# Substitutions in an antibody Fv modelled against a staphylococcal SH3 domain

The starting design is a 229-residue antibody Fv, modelled with both chains against an SH3 domain-containing protein from Staphylococcaceae. The target sequence may represent just one domain of that protein.

Target: MAKNTHGILWKKEKATFTCKTVDLEGKQSFIYTRYHGPWTGWEIAGRLYYGQSVNYDEIYDFDGYIWIAWTVSSGARVYMPIGNSASNGQRSGDA

Starting design: VH: QVQLVQSGAEVKKPGASVKVSCKASGYTFTKLYIHWVRQAPGQRLEWMGWISVGNGATKYSQKFQGRVTITRDTSASTAYMELSSLRSEDTAVYYCAGHRYDDRNRDLLYYWGQGTLVTVSS VL: DIQMTQSPSTLSASVGDRVTITCRASQSIQGVLAWYQQKPGKAPKLLIYDASILQSGVPSRFSGSGSGTEFTLTISSLQPDDFATYYCQQLKSSDQTFGQGTKVEIK

Structure prediction before any mutation:
Amino acid sequence: MAKNTHGILWKKEKATFTCKTVDLEGKQSFIYTRYHGPWTGWEIAGRLYYGQSVNYDEIYDFDGYIWIAWTVSSGARVYMPIGNSASNGQRSGDA
Amino acid sequence: QVQLVQSGAEVKKPGASVKVSCKASGYTFTKLYIHWVRQAPGQRLEWMGWISVGNGATKYSQKFQGRVTITRDTSASTAYMELSSLRSEDTAVYYCAGHRYDDRNRDLLYYWGQGTLVTVSS
Amino acid sequence: DIQMTQSPSTLSASVGDRVTITCRASQSIQGVLAWYQQKPGKAPKLLIYDASILQSGVPSRFSGSGSGTEFTLTISSLQPDDFATYYCQQLKSSDQTFGQGTKVEIK
């Protein structure tokens, strides 16, 4: 990965991610998606539920997470964490 | 368990600045978000901003933008909130509160400091 | 920014009563809402997140519901420990906001 203009590690990666997130009871759950950038302080855009998939085109390592990014049908850019940076890049779904 | 311990009460004059400290323990400090939230007597909670301790990134409430600065000292496991150009309306209890990086992508305030009363009077 | 309005501002109730507190957002917050309990002289305590999910250790008499702009906190059978002020918080936007609070008092 290389740093972008904001000093955040990133690269281009085109793949499909399928959510497999579970809650604290082991039940199927979701991951929040965010606008503006790959960190948890930004506005929530929506949810990706267990079993749903997205095609992403960028990946980031920031804020303790591995993030993916893509453009939704409205034209907006959204970001979603798929795993912890410290987990050897293990992801909360298939990519 | 994350514990947050704040500095003691302060009395300030209008126009001064105050810097409140928040010492964290019980977890890796650099894997926390620390938020600052204040509450004037009998008033609602007001979110002031956060810092991502690991990378130092900050976000400020538009209400406090230009007057608030949130910082951290990783060697001291301590976050700071500095509020400048104090007015009597800034009299409040100031809380630090936070969550871990791994708190499931939720910006929830799980851990709270005991609060710091800042009194601004002439 | 997103404004949060709670109702009522104060509620008088007896032990055993069912209590309902309402929180309204000025625009859709997509269920990105938390509820906090605060007792005098103490920091707030997280009760509910994602509008309806109980935080660990919170009694099951607390429940939350709602979506879009309208949300409720319900205490099914009020206990002495539940006399407190309750705040909703939206976390949809970057500029997070709280409701003005609802004080639950002994009738």

All structures and effects described here come from computational prediction, with nothing measured in a laboratory. Numbering is sequential along each chain rather than by an antibody convention. Binder residues are labelled VH or VL, and unlabelled residues belong to the target.

CDR-H2 lies against W39, G41 and F62, while VH Y33 hydrogen-bonds to D63. CDR-H3 runs past Y65, Y32 and R34, with VH N105 hydrogen-bonded to all three and VH D107 forming a salt bridge to R34. On the light chain, VL V32 and VL D50 both meet Y32, and VL K92 pairs with E43 and the backbone of I44. Each step is compared with the template, the best design so far, which is initially the starting design.

## CDR-H2 and the light-chain contacts with Y32

The first step, VH N55->D, leaves predicted binding essentially unchanged. Aspartate keeps the asparagine's contact with F62 but brings a negative charge close to D63. The like charges appear to be tolerated, though without benefit, and the template stays as it is.

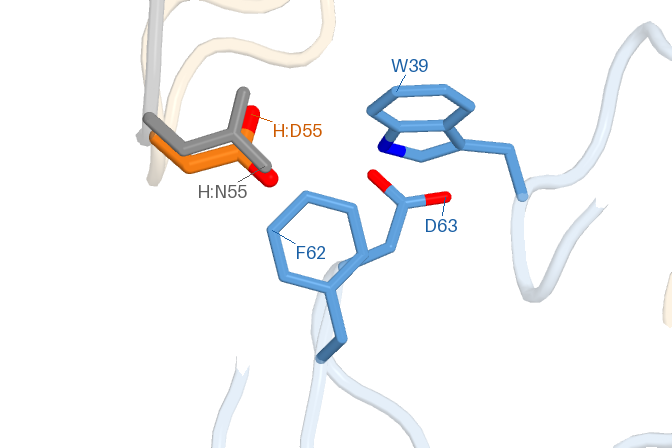
VH N55->D beside W39, F62 and D63, with the old side chain in gray, the new one in orange and target residues in blue. Dashes in these pictures mark polar contacts in a single prediction; only those that persist from model to model count as bonds in the text.

With VL D50->G, predicted binding is sharply reduced. The aspartate both rests against Y32 and hydrogen-bonds to it, and glycine has no side chain to do either. The variant cannot be placed reliably on the target, so the loss of these contacts is only a likely explanation.

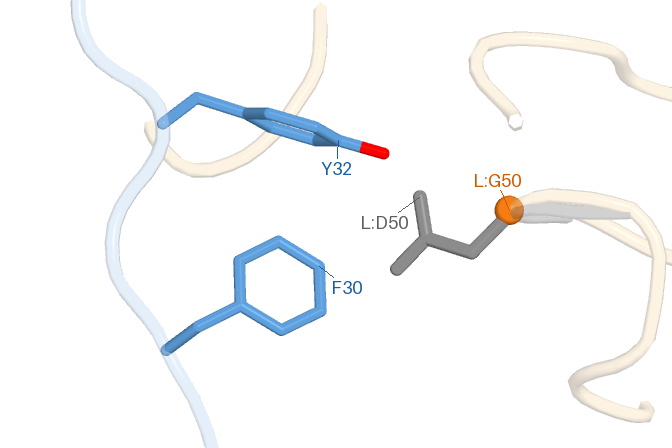
VL D50->G, overlaid on the earlier design's pose, with F30 and Y32.

VL V32->W also reduces predicted binding by a large margin. Valine fits against Y32 and I44, whereas the tryptophan variant has no dependable pose. The indole may be too bulky for this space. Neither light-chain substitution is kept.

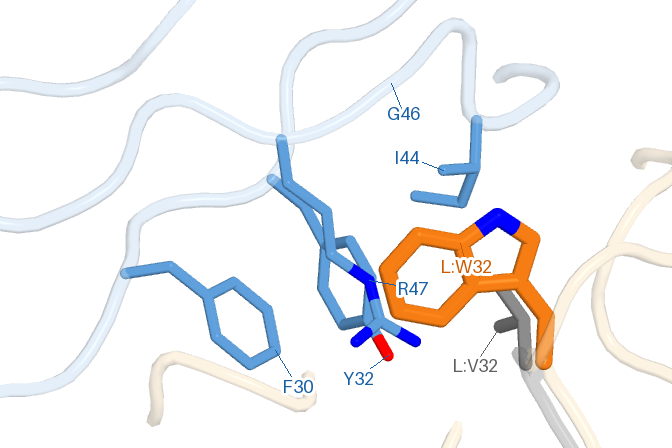
VL V32->W, overlaid on the earlier design's pose, with Y32, I44 and R47.

## The heavy-chain loops

After VH Y101->V, predicted binding is about the same. Valine gives up the tyrosine's contacts with D63 and G64 but preserves the backbone hydrogen bond to Y65. Elsewhere, the VH D103 backbone bonds to Y65, VH N105 reaches T40 and VL D50 meets F30. The aromatic ring seems dispensable, perhaps because these contacts compensate.

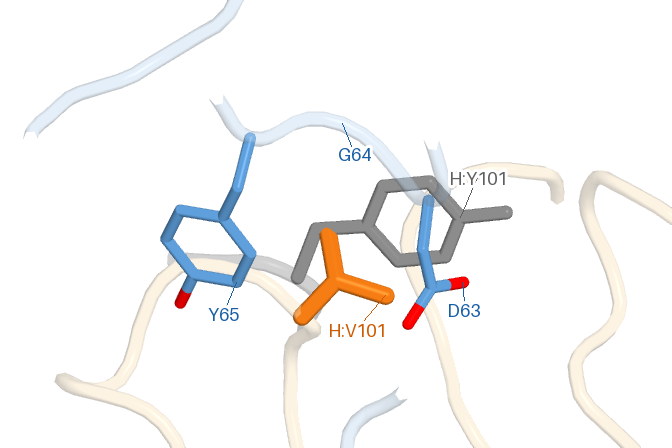
VH Y101->V with D63, G64 and Y65.

VH A57->I likewise leaves predicted binding effectively unchanged. Alanine touches only W39, while the longer isoleucine extends to F62. Hydrogen bonds also appear from VH Y33 to the T40 backbone and from VH Y101 to D63. The aromatic patch evidently has room for a larger nonpolar group, but the contacts do not explain why these additions bring no gain.

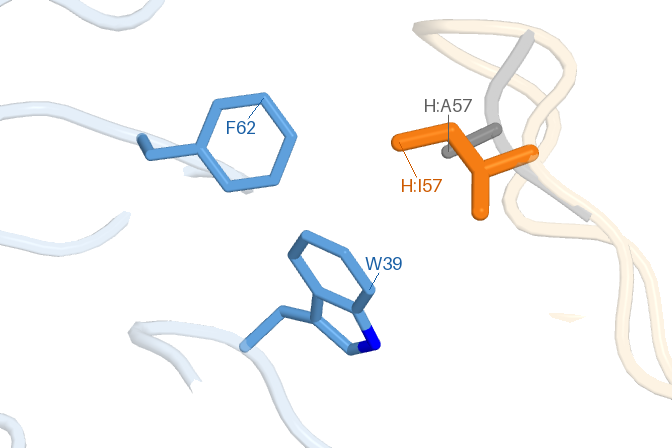
VH A57->I with W39 and F62.

Predicted binding hardly changes with VH R104->K. Arginine hydrogen-bonds to the V22 backbone, whereas lysine retains the positive charge but only grazes V22 and Y65. That bond therefore seems to contribute little. The starting design remains the template.

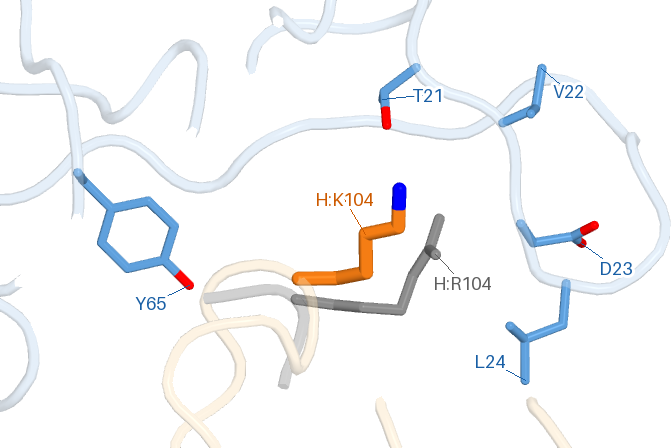
VH R104->K with V22, D23 and Y65.

## CDR-L1 along I44 and R47

VL V32->D strongly reduces predicted binding, and no credible pose emerges. Aspartate is close to valine in size, so bulk is an unlikely cause. More plausibly, a carboxylate loses water against Y32 and I44 without finding a partner to make up for it.

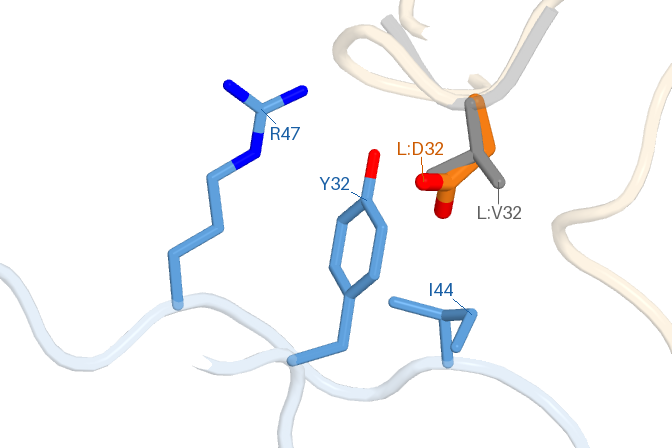
VL V32->D, overlaid on the earlier design's pose, with Y32, I44 and R47.

With VL Q30->L, predicted binding is improved, and this variant becomes the template. Glutamine and leucine both hydrogen-bond to R47 through the binder's backbone, an interaction that needs no particular side chain. Leucine adds no clear contact, and two heavy-chain contacts disappear, VH Y101 with G64 and the packing of VH D107 against T40. The contacts thus leave the gain unexplained.

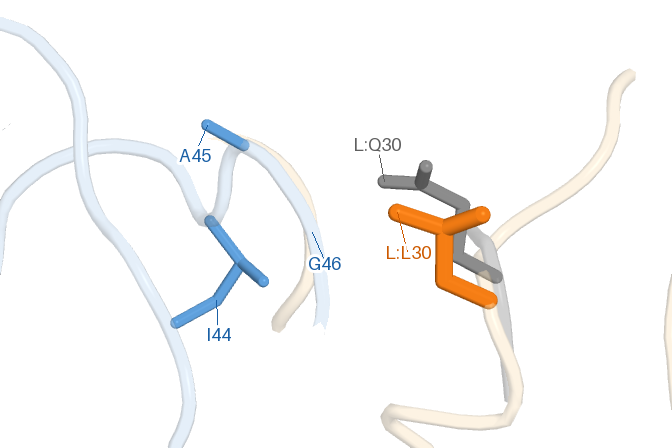
VL Q30->L with I44, A45 and G46.

On the new template, VL V32->N greatly reduces predicted binding. Valine's fit against Y32 and I44 gives way to a complex with no reliable arrangement. Because asparagine is neutral, this suggests that polarity is unwelcome here even without a charge.

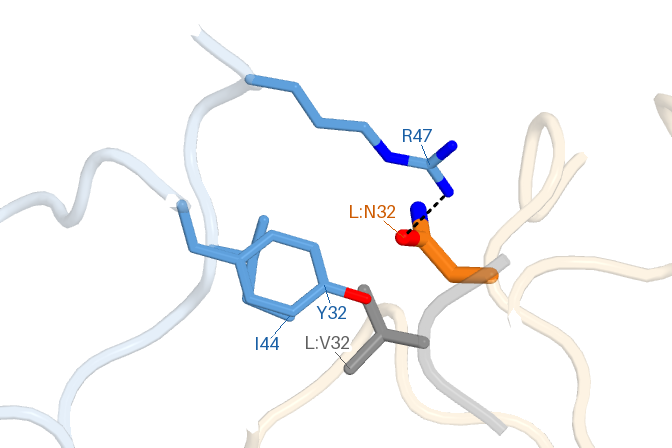
VL V32->N with Y32, I44 and R47.

Predicted binding is also much reduced by VL V32->Y, again without a trustworthy pose. Tyrosine offers nonpolar surface, but its ring is far larger than valine. Together, the substitutions at this position imply that Y32 and I44 need a partner that is both compact and nonpolar, and valine stays.

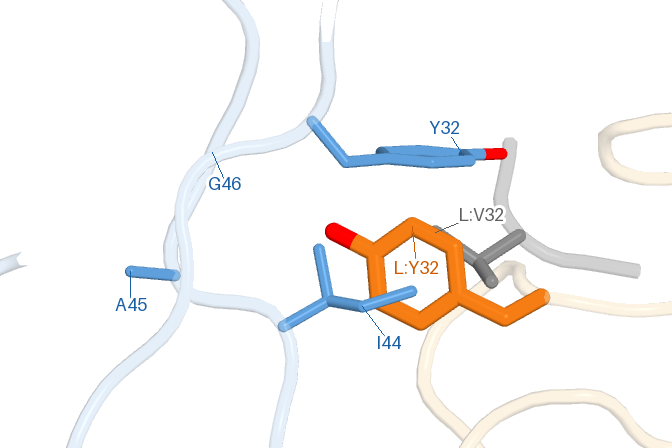
VL V32->Y with Y32, I44, A45 and G46.

## The surface around D63 and Y65

VH N55->S improves predicted binding. Serine maintains the contact with F62 and adds a hydrogen bond to D63 that asparagine did not make. VH S52 now bonds to D63 as well, VH Y33 bonds to its backbone, and VH W50 gains contact with T40. In exchange, VH Y101 no longer lies against D63, and VH N105 loses its backbone bond to Y65.

A short hydroxyl side chain probably lets the loop settle around the D63 carboxylate. It can donate a hydrogen bond at close range, which the aspartate tried earlier cannot. The substitution joins VL Q30->L in the template.

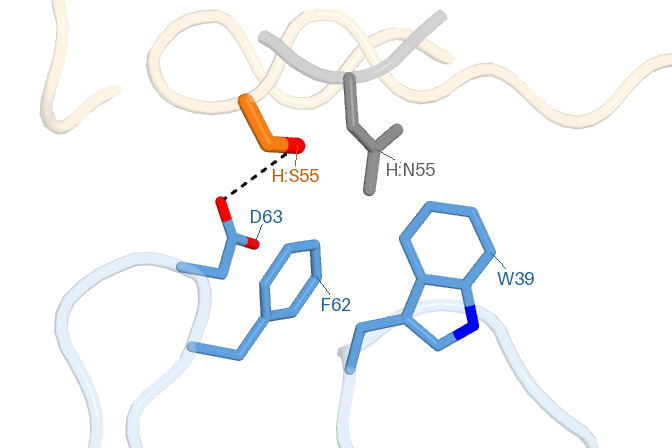
VH N55->S with W39, F62 and D63.

VH D102->M leaves predicted binding roughly unchanged. The backbone hydrogen bond to Y65 persists, and methionine adds side-chain contact with the same residue. VH R104 gains a bond to S29, while VH Y33 touches T40 but loses its bond to the D63 backbone. Since acidic and nonpolar residues fare alike, the backbone may matter most here. The template keeps its aspartate.

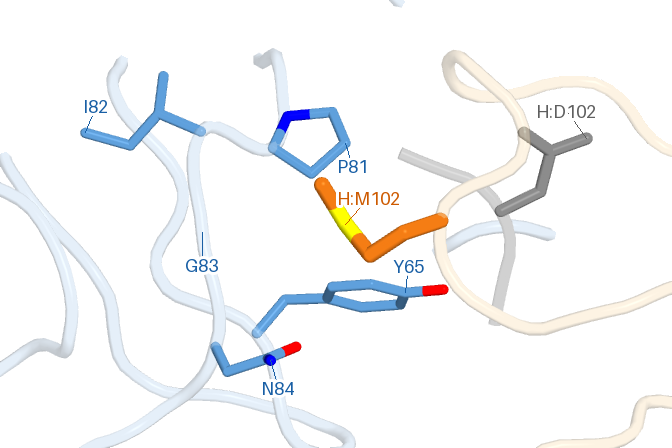
VH D102->M with Y65, P81 and N84.

## Both chains across the Y32, R34 and Y65 face

Repeated on the current template, VL V32->W again reduces predicted binding severely and yields no convincing pose. The substitutions adopted elsewhere apparently do not make room for an indole where valine meets Y32 and I44.

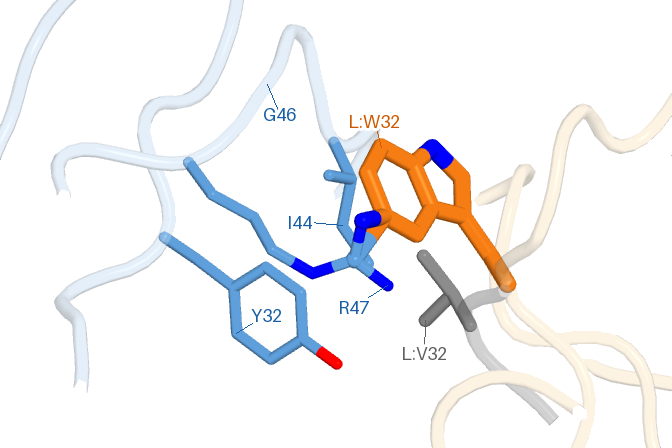
VL V32->W with Y32, I44, G46 and R47.

For VH Y101->H, predicted binding is nearly unchanged. In this template the tyrosine lies against Y65 and N84. Histidine keeps both contacts, touches G64, and uses its polar character to hydrogen-bond with N84 and the G64 backbone. VH K59 also reaches W39, but VH R104 loses a backbone bond with Y32 and VL K92 loses side-chain packing with I44. As with valine, the position appears permissive, and tyrosine is retained.

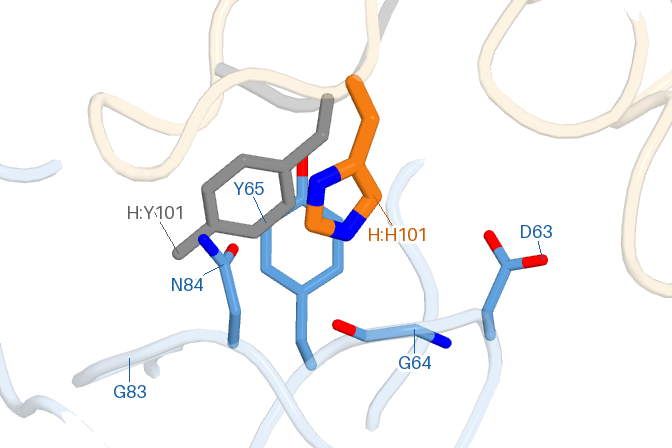
VH Y101->H with G64, Y65 and N84.

VH D107->Q makes little difference to predicted binding and is not adopted. The salt bridge to R34 disappears, and glutamine instead rests against T40, hydrogen-bonding to its side chain and backbone. The backbone bond to Y65 shifts from VH D102 to VH Y101, and VH K59 meets W39, while VH R104 and VH N105 each lose a contact with Y32. Neutral hydrogen bonds seem able to stand in for the charge pair.

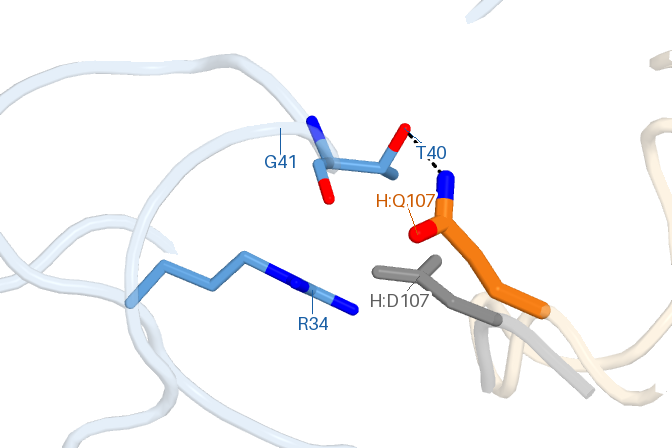
VH D107->Q with R34, T40 and G41.

VL D50->Y causes a large reduction in predicted binding. The aspartate sits against F30 and Y32 and hydrogen-bonds to the latter, whereas the tyrosine variant cannot be positioned with confidence. Since removing the side chain and enlarging it are both costly, the site probably needs a short hydrogen-bonding group.

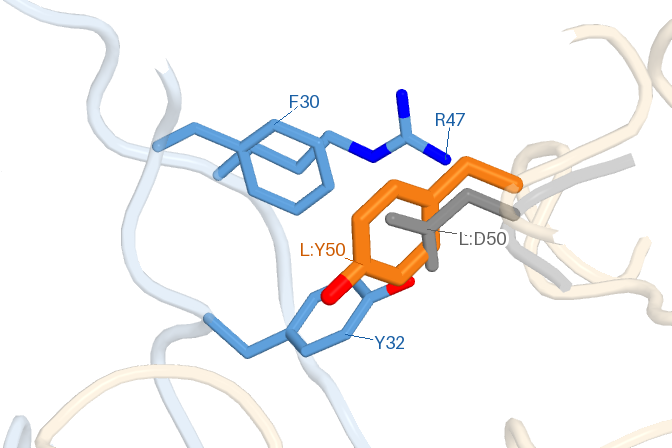
VL D50->Y with F30, Y32 and R47.

## The resulting complex

The best design overall carries VH N55->S/VL Q30->L. Its predicted binding is greatly improved over the starting design, although the modelled interface is only moderately confident.

Final design: VH: QVQLVQSGAEVKKPGASVKVSCKASGYTFTKLYIHWVRQAPGQRLEWMGWISVGSGATKYSQKFQGRVTITRDTSASTAYMELSSLRSEDTAVYYCAGHRYDDRNRDLLYYWGQGTLVTVSS VL: DIQMTQSPSTLSASVGDRVTITCRASQSILGVLAWYQQKPGKAPKLLIYDASILQSGVPSRFSGSGSGTEFTLTISSLQPDDFATYYCQQLKSSDQTFGQGTKVEIK

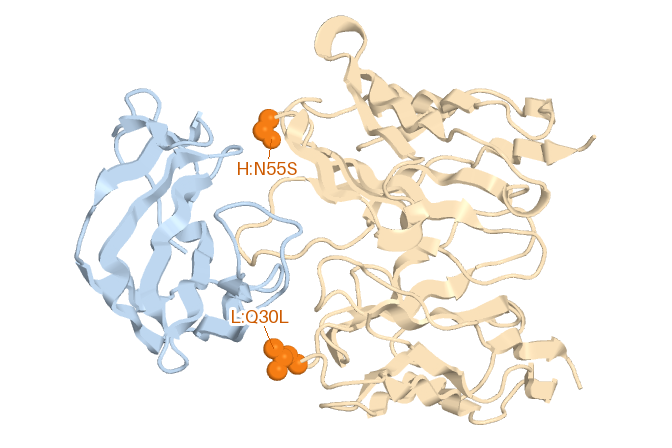
The whole final complex, with the target in pale blue, the binder in pale orange and the side chains that differ from the start as orange spheres.

## What the target wants from a binder

The predictions depend most clearly on the light-chain residues around Y32. They favor a compact nonpolar valine at VL 32, against Y32 and I44, and a short, hydrogen-bonding aspartate at VL 50, against F30 and Y32. They argue against aromatic, acidic or amide side chains at VL 32, and against glycine or tyrosine at VL 50.

At VH 55 the predictions favor a small hydroxyl that joins VH S52 in bonding to D63, with no advantage from an acid. They also prefer leucine to glutamine at VL 30, for reasons that remain unclear.

VH 57, 101, 102, 104 and 107 tolerate the substitutions tried, and extra contacts there do not in themselves improve predicted binding. VH W50 against W39, VH N105 bonded to Y32 and R34, and VL K92 paired with E43 and I44 support both the starting and final models, but their side-chain requirements are untested.